# Mutating a nanobody against a DsrE/DsrF-like protein

The surface this nanobody covers runs from an acidic helix, along an exposed loop, to a largely nonpolar patch where strands meet another helix. It belongs to a DsrE/DsrF-like family protein from Thiohalomonas denitrificans. Every structure and outcome here reflects a computer prediction of the interface, with nothing measured at the bench.

Target sequence: MKLGVVITGEEMAGPAADLLQAAADRNHELRCFLTDTGIRALDQSGIQELVGSDRLTLAVCEFSMERFEQTVPSAVADAVIVGGQYQDAELAHWCDRVVVY

Starting binder: QVQLVESGGGLVQAGGTLKLSCAASGSTSGIDRMAWYRQAPGKQRELVASINSFGGTEYADSVKGRFTISKDNAENTLYLRMNSLKPEDTAVYYCKALRPYGWKIVDYWGQGTQVTVSS

Predicted structure:
């Protein structure tokens, strides 16, 4: 299954990471887009591990990164897509299901 | 497509300084991060320094304080200024660019430039 996850708030980063881990354990294809304060999910170790092991493709909103002064952690620096509205729009087209946090 | 061309390599004595350049051309507006890698004979290619789209930099421990990565966005050129060079810095230096295409990242590599540090 192709599962898309959008994280819009930092308070939901933990629950979203739990969902992504469970979906990865079931071998689903995963894409996650981080926007607004949801970009703080970059600091979640579970998400970093999924990105680092190629079990999750992660994109983050460039404007949110600048606005909230978030950086891409060095552990995943070569793997995170810094983008915007194109990634958000393409997520809806690609996925069998989208979950928004 | 992105093309990367390195220049500025050469032979230098230990303690010397060298400045590498990497000119990027093609679809460069989508590049979000660039880096320098190096490969010494018989060793794996290793990260030397990287710079992201926000100006954040990362350095390998072996080069911290001696090397400086920078980027000229107007010229689409990445630089590596190497000070206090040591014989162990001898390697082929490669420029790398990460360019996303939707939900994929494409890595572009230059051809490399040889840096040789003599004692």
């Amino acid at each position: 299954m192709k599962l898309g996850v959008v994280i819009t708030g930092e308070e939901m980063a933990g629950p979203a990471a739990d969902l992504l881990q469970a979906a990865a354990d079931r071998n689903h294809e995963l894409r996650c887009f981080l926007t607004d304060t949801g970009i703080r999910a970059l600091d979640q170790s579970g998400i970093q591990e999924l990105v680092g092991s190629d079990r999750l493709t992660l994109a983050v909103c460039e404007f949110s990164m600048e606005r909230f002064e978030q950086t891409v952690p060095s552990a995943v620096a070569d793997a995170v897509i810094v983008g915007g509205q194109y990634q958000d729009a393409e997520l809806a087209h690609w996925c069998d299901r989208v979950v928004v946090y | 497509q992105v093309q990367l061309v390195e220049s500025g390599g050469g032979l230098v004595q230990a303690g010397g300084t060298l400045k590498l350049s990497c000119a990027a051309s093609g679809s460069t507006s989508g590049i979000d991060r660039m880096a320098w890698y190096r490969q010494a004979p018989g060793k794996q290619r290793e990260l030397v320094a990287s710079i992201n789209s926000f100006g954040g930099t990362e350095y390998a421990d072996s080069v911290k304080g001696r090397f400086t990565i920078s980027k000229d966005n107007a010229e689409n050129t990445l630089y590596l200024r190497m000070n206090s060079l040591k014989p162990e810095d001898t390697a082929v230096y490669y420029c790398k660019a990460l360019r996303p295409y939707g939900w994929k990242i494409v890595d572009y590599w230059g051809q490399g430039t040889q840096v040789t540090v003599s004692s």

Numbering runs sequentially along each chain, without an antibody scheme. All mutations are in the binder, mostly in its binding loops, CDR1 to CDR3. Each candidate is made from the incumbent, the best design so far, and compared with it.

## Gly102 to Met, Trp103 to Gly, Ile105 to Phe

In CDR3, Gly102 and Trp103 hydrogen-bond to the target's Gln87. Trp103 also nestles among target residues including Phe33, Leu58 and Leu91, while Ile105 rests on the target's Ala79 to Ile81. How do these mutations rate for binding?

Very harmful, the prediction says, and no reliable binding position emerges. Losing the large tryptophan ring is a plausible cause, though its effect cannot be separated from the others.

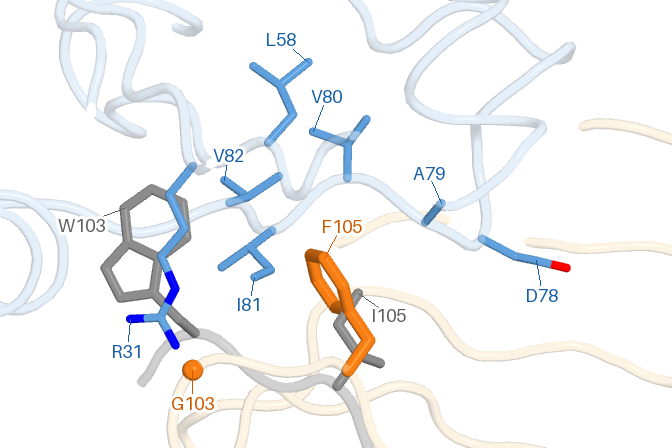
Trp103 to Gly and Ile105 to Phe are overlaid on the earlier pose near target Arg31, Leu58 and Ile81, with old side chains gray, new ones orange and target residues blue. Dashes in these pictures mark polar contacts in a single prediction; the description keeps to bonds found in a majority of the models.

## Leu98 to Asn

Leu98, in CDR3, leans against the target's Asp78. Is the binder weaker or stronger with asparagine here?

Weaker, by prediction, so the starting design stays. The candidate's placement is uncertain, leaving no contacts to explain the drop.

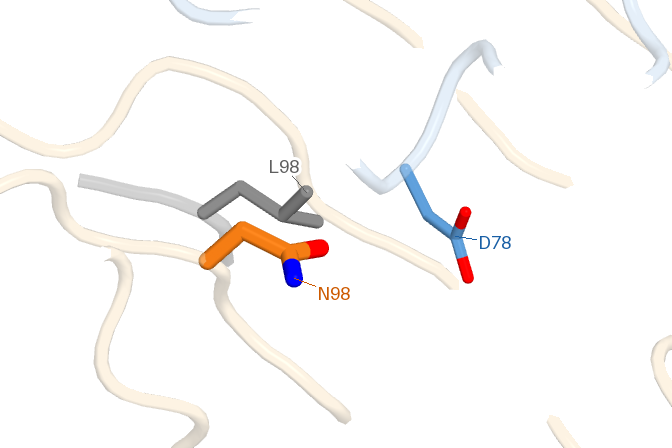
Leu98 to Asn is shown beside target Asp78.

## Phe54 to Met, Lys96 to Arg

Phe54, in CDR2, lies against the target's helix at Glu62, Met65 and Glu66. Lys96, in CDR3, forms a salt bridge with target Asp78. Could these mutations cost the binder some grip?

Yes, the predicted grip loosens, and the binder finds no settled position. Methionine stays nonpolar and arginine stays positive, so shape may matter, at either site.

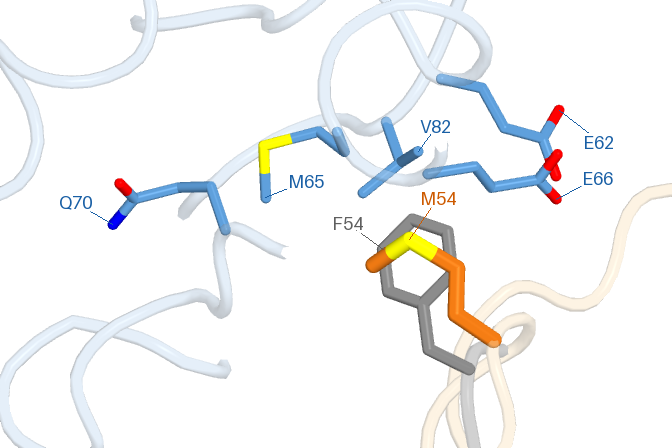
Phe54 to Met is shown near target Glu62, Met65 and Glu66.

## Phe54 to Leu

This candidate changes only the ring that covers the target's Glu62, Met65 and Glu66. Does it retain less affinity than the incumbent?

Yes, it is predicted to retain less, and its docking is unclear. The starting design may depend on the ring's broader surface.

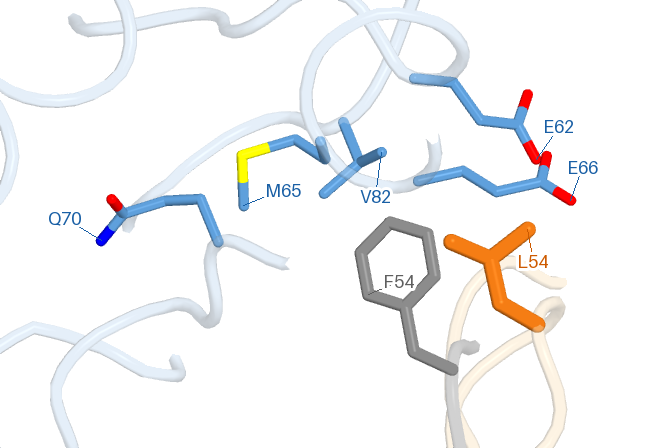
Phe54 to Leu is shown near target Glu62, Met65 and Glu66.

## Arg33 to Glu, Lys96 to His, Gly102 to Phe

Arg33, in CDR1, hydrogen-bonds to the target backbone at Ala77 and Val80. Lys96 pairs with target Asp78, and Gly102's backbone bonds to target Gln87. What do these mutations do for binding?

They most likely harm it, with no dependable arrangement predicted. Trading positive charge for negative near the target's Asp78 could be costly, as could bulk in place of glycine.

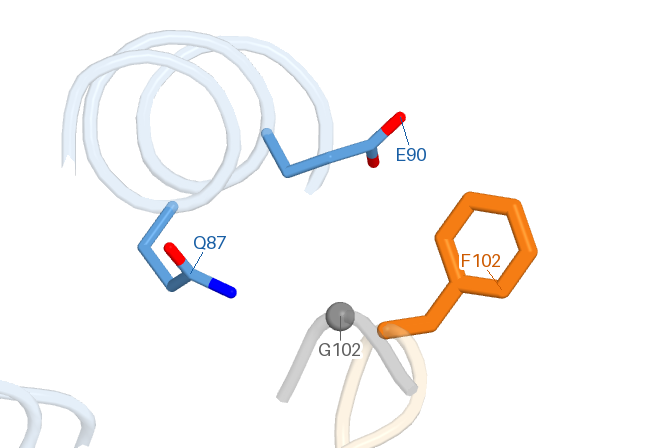
Gly102 to Phe is overlaid on the earlier pose near target Gln87 and Glu90.

## Asp32 to Tyr, Arg33 to Tyr, Glu58 to Asn

In CDR1, Asp32 grazes the target's Val80 and Val82, while Arg33 bonds to the target loop's backbone. Glu58, in CDR2, just reaches target Ser74. Does the binder come out weaker or stronger?

Stronger, in the prediction, and this candidate becomes the incumbent. Tyr32 covers both target valines and hydrogen-bonds to the Val80 backbone. Tyr33 lies on target Ala77 and Asp78, and Asn58 meets target Ser74.

The binder's Phe54 adds contact with target Val82 and a backbone hydrogen bond to target Val72, while its Tyr37 and Lys96 lose their bonds to target Asp78. Aromatic cover for the loop may outweigh those losses, but the credit belongs to the set.

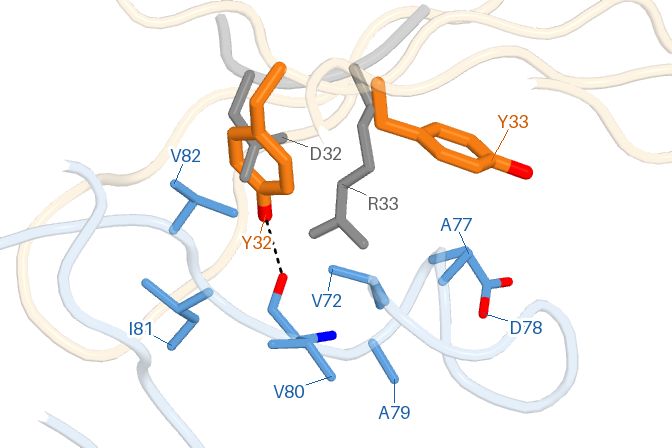
Arg33 to Tyr and Asp32 to Tyr are shown along the target's Ala77 to Val82.

## Tyr33 to Leu, Ile105 to Phe

Tyr33 covers the target's Ala77 and Asp78, and Ile105 sits against target Ala79 and Ile81. Could these swaps loosen the binder's hold?

Yes, the predicted hold loosens greatly, and no convincing complex forms. Leucine may cover too little of the loop, or phenylalanine may crowd it.

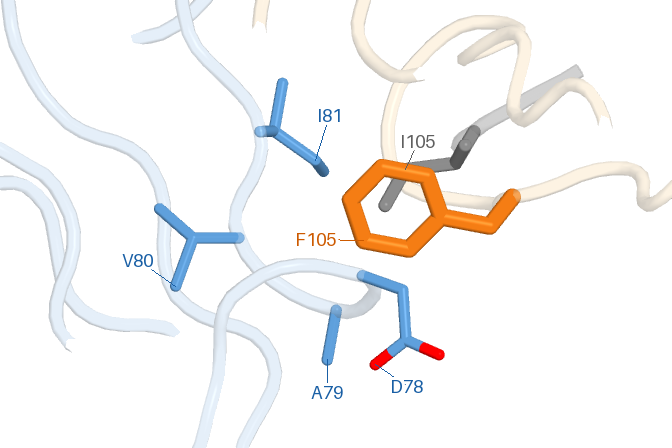
Ile105 to Phe is shown beside the target's Asp78 to Ile81.

## Tyr33 to Arg, Asn52 to Lys, Phe54 to Met

Tyr33 rests on the target loop, Asn52 in CDR2 brushes target Val72 and Ala77, and Phe54 spans the target's acidic helix and Val82. Does this candidate keep less affinity than the incumbent?

Yes, far less is predicted, and its position is unresolved. Adding positive charge near an acidic surface does not appear to make up for removing two rings, though the individual effects are unknown.

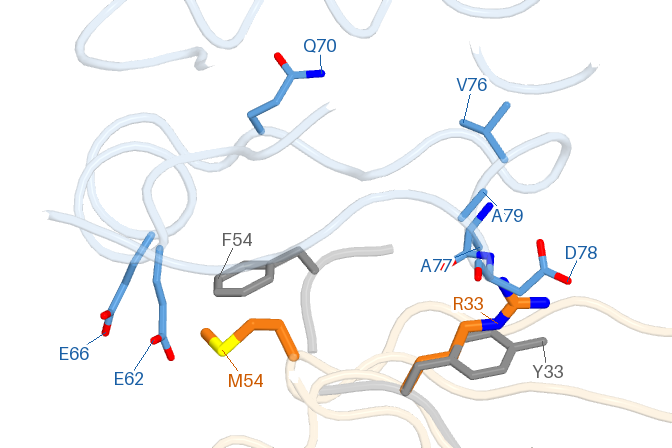
Phe54 to Met and Tyr33 to Arg are overlaid on the earlier pose near target Glu62, Glu66, Ala77 and Asp78.

## Gly55 to Leu, Leu98 to Ala, Pro100 to Trp

Gly55, in CDR2, skims the target's Thr71 and Val72. In CDR3, Leu98 leans on target Asp78, and Pro100 lightly meets target Ile81 and Val82. How does this set rate for binding?

Neutral, by prediction, so the incumbent stays. Trp100 spreads over target Ile81, Gly83, Tyr86 and Gln87 and bonds to the Val82 backbone. However, Ala98 hardly reaches the target, Leu55 has no lasting partner, and Phe54 loses its backbone bond. Gains and losses may cancel.

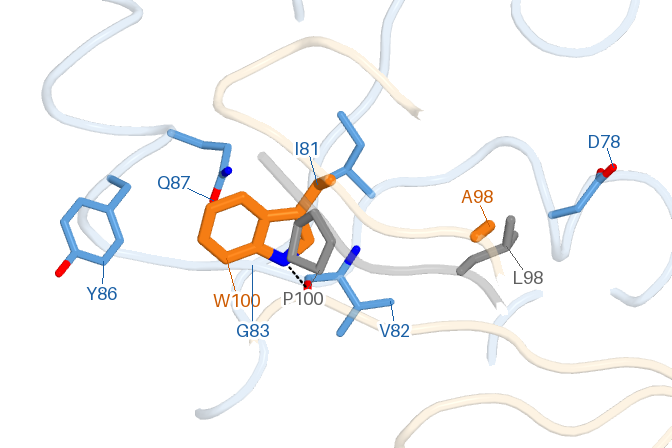
Pro100 to Trp and Leu98 to Ala are shown with target Asp78, Ile81, Tyr86 and Gln87.

## Phe54 to Leu, with Tyr32, Tyr33 and Asn58 present

Phe54 now touches the target's Glu62, Met65, Glu66 and Val82, and bonds to the Val72 backbone. Is the binder weaker or stronger with leucine in this setting?

Neither: predicted binding is about level, and the incumbent stands. Leu54 keeps only target Met65 and Glu66. Since the same mutation hurt the starting design, the new tyrosines may be making the ring less necessary.

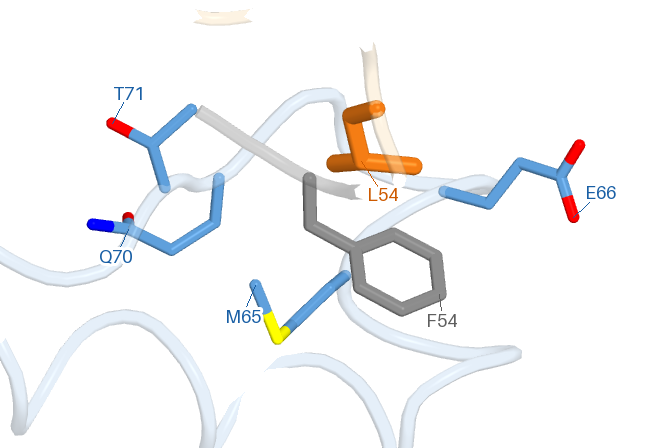
Phe54 to Leu is shown near target Met65 and Glu66, with the old binder overlaid on the new pose.

## Phe54 to Pro

The same phenylalanine, bridging the target's acidic helix and loop, gives way to proline. Could that cost some grip?

No, the modelled grip tightens, and Pro54 joins the incumbent. Like leucine, it touches target Met65 and Glu66, but the binder's Ser53 now hydrogen-bonds to target Glu62. Proline restricts the backbone and may hold CDR2 in a helpful shape.

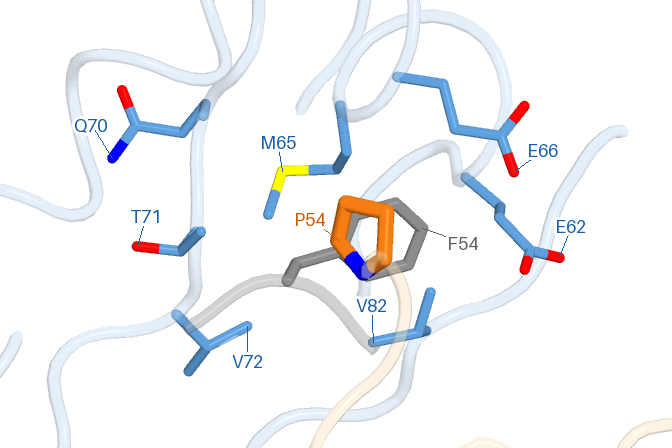
Phe54 to Pro is shown near target Glu62, Met65, Glu66 and Val72.

## Pro54 to Phe, Leu98 to Asn

Pro54 sits on the target's Met65 and Glu66, and Leu98 on target Asp78. Does this candidate retain less affinity than the incumbent?

No, it is predicted to hold more, and both mutations carry forward. Phe54 regains its earlier contacts, and Asn98 hydrogen-bonds to the backbone of target Asp78. The binder's Tyr32 replaces Ser53 in bonding to target Glu62, and Asn52 settles against target Ala77.

Only Asn98 separates this candidate from the incumbent that preceded Pro54, so it helps here despite hurting the starting design. Perhaps the tyrosines seat the binder where a short polar side chain can reach the target backbone.

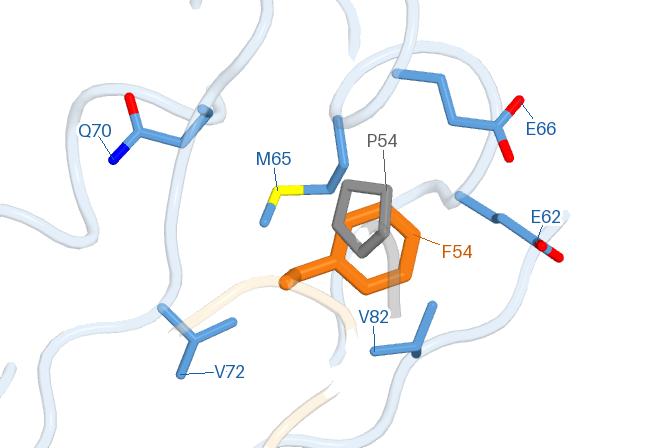
Pro54 to Phe is shown near target Glu62, Met65, Glu66 and Val82.

## Asn52 to Trp, Phe54 to His, Asn98 to Lys

Asn52 and Asn98 bond to the target backbone at Ala77 and Asp78 respectively, while Phe54 covers the acidic helix. How do these replacements rate?

Most likely harmful to predicted binding. Trp52 touches target Val72 and Ala77, His54 meets target Met65, Glu66 and Thr71, and Lys98 forms a salt bridge with target Asp78. Ser53 bonds to target Glu62 again. Yet both asparagine bonds vanish, Tyr32 loses its bond to that glutamate, and Tyr33 leaves the loop, which may cost more than the new contacts supply.

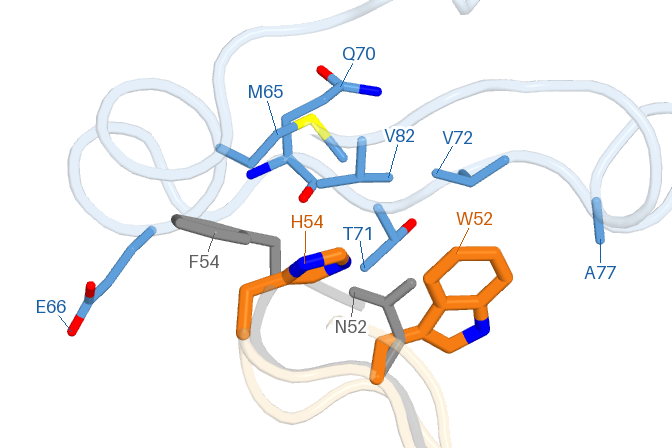
Phe54 to His and Asn52 to Trp are shown near target Met65, Glu66, Val72 and Ala77, with the old binder overlaid on the new pose.

## Gly55 to Ala, Asp107 to Glu

Gly55 lies at the edge of the target's Thr71 and Val72, and Asp107 in CDR3 has no regular target partner. Do these mutations make the binder weaker or stronger?

Neither, as predicted, so they are not kept. Ala55 meets target Val72, while Glu107 stays uninvolved. Tyr32 trades its bond to target Glu62 for the backbone of Val80 and Val82, and Phe54 slips off target Met65 and Glu66. This looks like an even exchange.

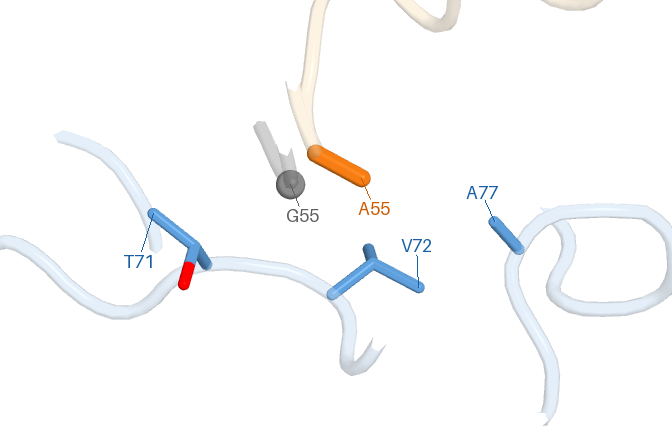
Gly55 to Ala is shown with target Thr71, Val72 and Ala77.

## Gly55 to Ala, Lys104 to Arg

Gly55 only skims the target loop, and Lys104 in CDR3 just brushes target Ile81. Could this pair cost some grip?

Yes, the computed grip loosens. Ala55 and Phe54 both lean on target Val72, and Arg104 remains marginal. The contacts do not explain the decline.

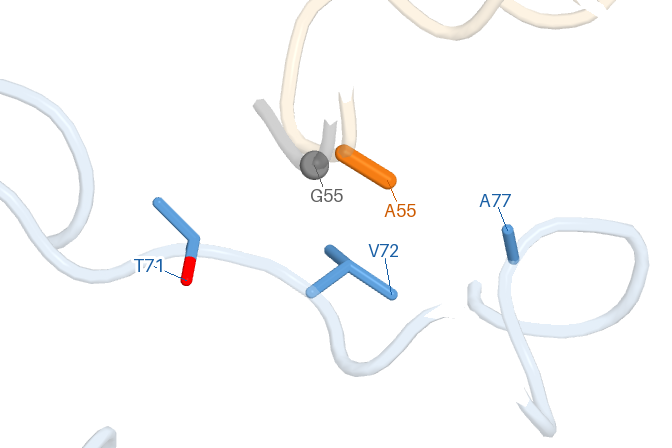
Gly55 to Ala is shown beside target Thr71, Val72 and Ala77.

## Ser53 to Leu

Ser53, in CDR2, makes no consistent contact with the target in the incumbent. Does the leucine candidate retain less affinity?

Yes, much less, according to the prediction. Leu53 presses against target Glu62, Tyr32 loses its bond to that residue, and Asn52 lets go of target Ala77. A bulky nonpolar group probably fits poorly beside the glutamate's charge.

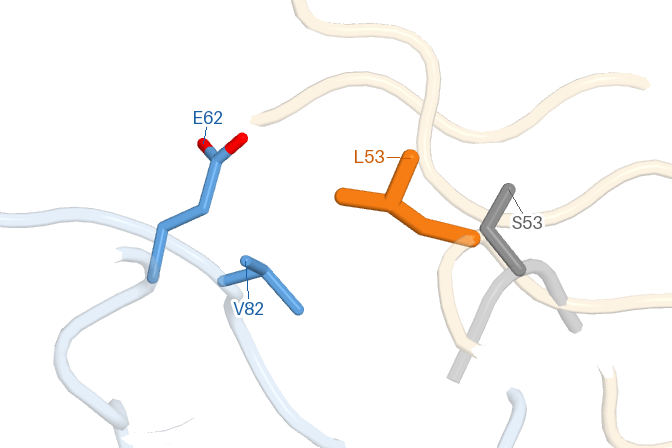
Ser53 to Leu is shown with target Glu62 and Val82.

## Ser53 to Leu, Gly55 to Ala

Ser53 has no lasting target partner, and Gly55 grazes target Thr71 and Val72. How do the two mutations rate together?

Very harmful, by prediction. Ala55 meets target Val72, and Leu53 scarcely reaches target Glu62. Leucine alone gives a similarly large drop and is the likely cause, although these contacts do not show why.

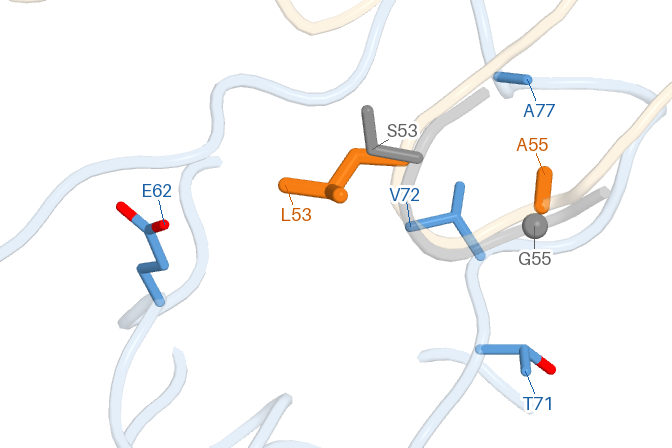
Gly55 to Ala and Ser53 to Leu are shown near target Glu62, Thr71 and Val72.

## What this target wants from a binder

The best design overall comes from the candidate pairing Pro54 to Phe with Leu98 to Asn. It differs from the start by Tyr32, Tyr33, Asn58 and Asn98. Its predicted binding is far better, with moderate confidence in the interface.

Final binder: QVQLVESGGGLVQAGGTLKLSCAASGSTSGIYYMAWYRQAPGKQRELVASINSFGGTNYADSVKGRFTISKDNAENTLYLRMNSLKPEDTAVYYCKANRPYGWKIVDYWGQGTQVTVSS

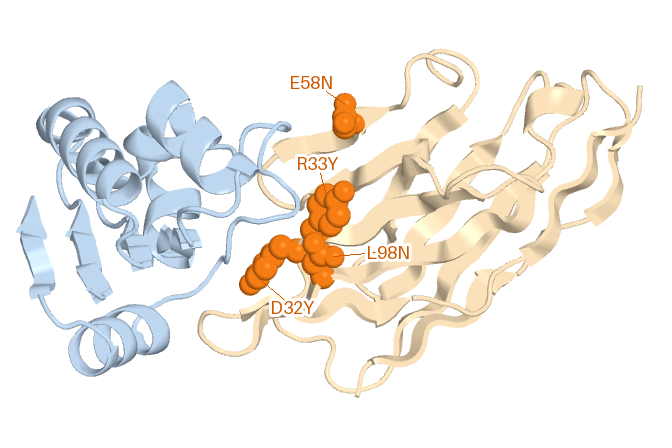
The whole final complex shows the target in pale blue, the binder in pale orange and side chains that differ from the start as orange spheres.

The predictions favor covering the target's Ala77 to Val82 loop with tyrosines at binder positions 32 and 33. With those in place, they favor asparagines at 52 and 98 that bond to the loop's backbone. Salt bridges to target Asp78 appear dispensable. Against the acidic helix, binder position 54 accepts phenylalanine or proline, and leucine in some settings.

In CDR3, Trp103 fills the patch around target Phe33, Leu58 and Leu91, supported by Gly102's backbone bond and by Pro100 and Ile105 on target Ile81. The predictions favor keeping this arrangement, though none of these residues is tested alone.

The clearest thing to avoid is leucine at binder position 53, where small, polar serine fares much better. Both candidates with Phe105 also fare far worse, each alongside other mutations, and enlarging Gly55 brings no predicted gain in any combination tried. The predictions favor judging each mutation in its setting, since the same side chain can hurt one design and help another.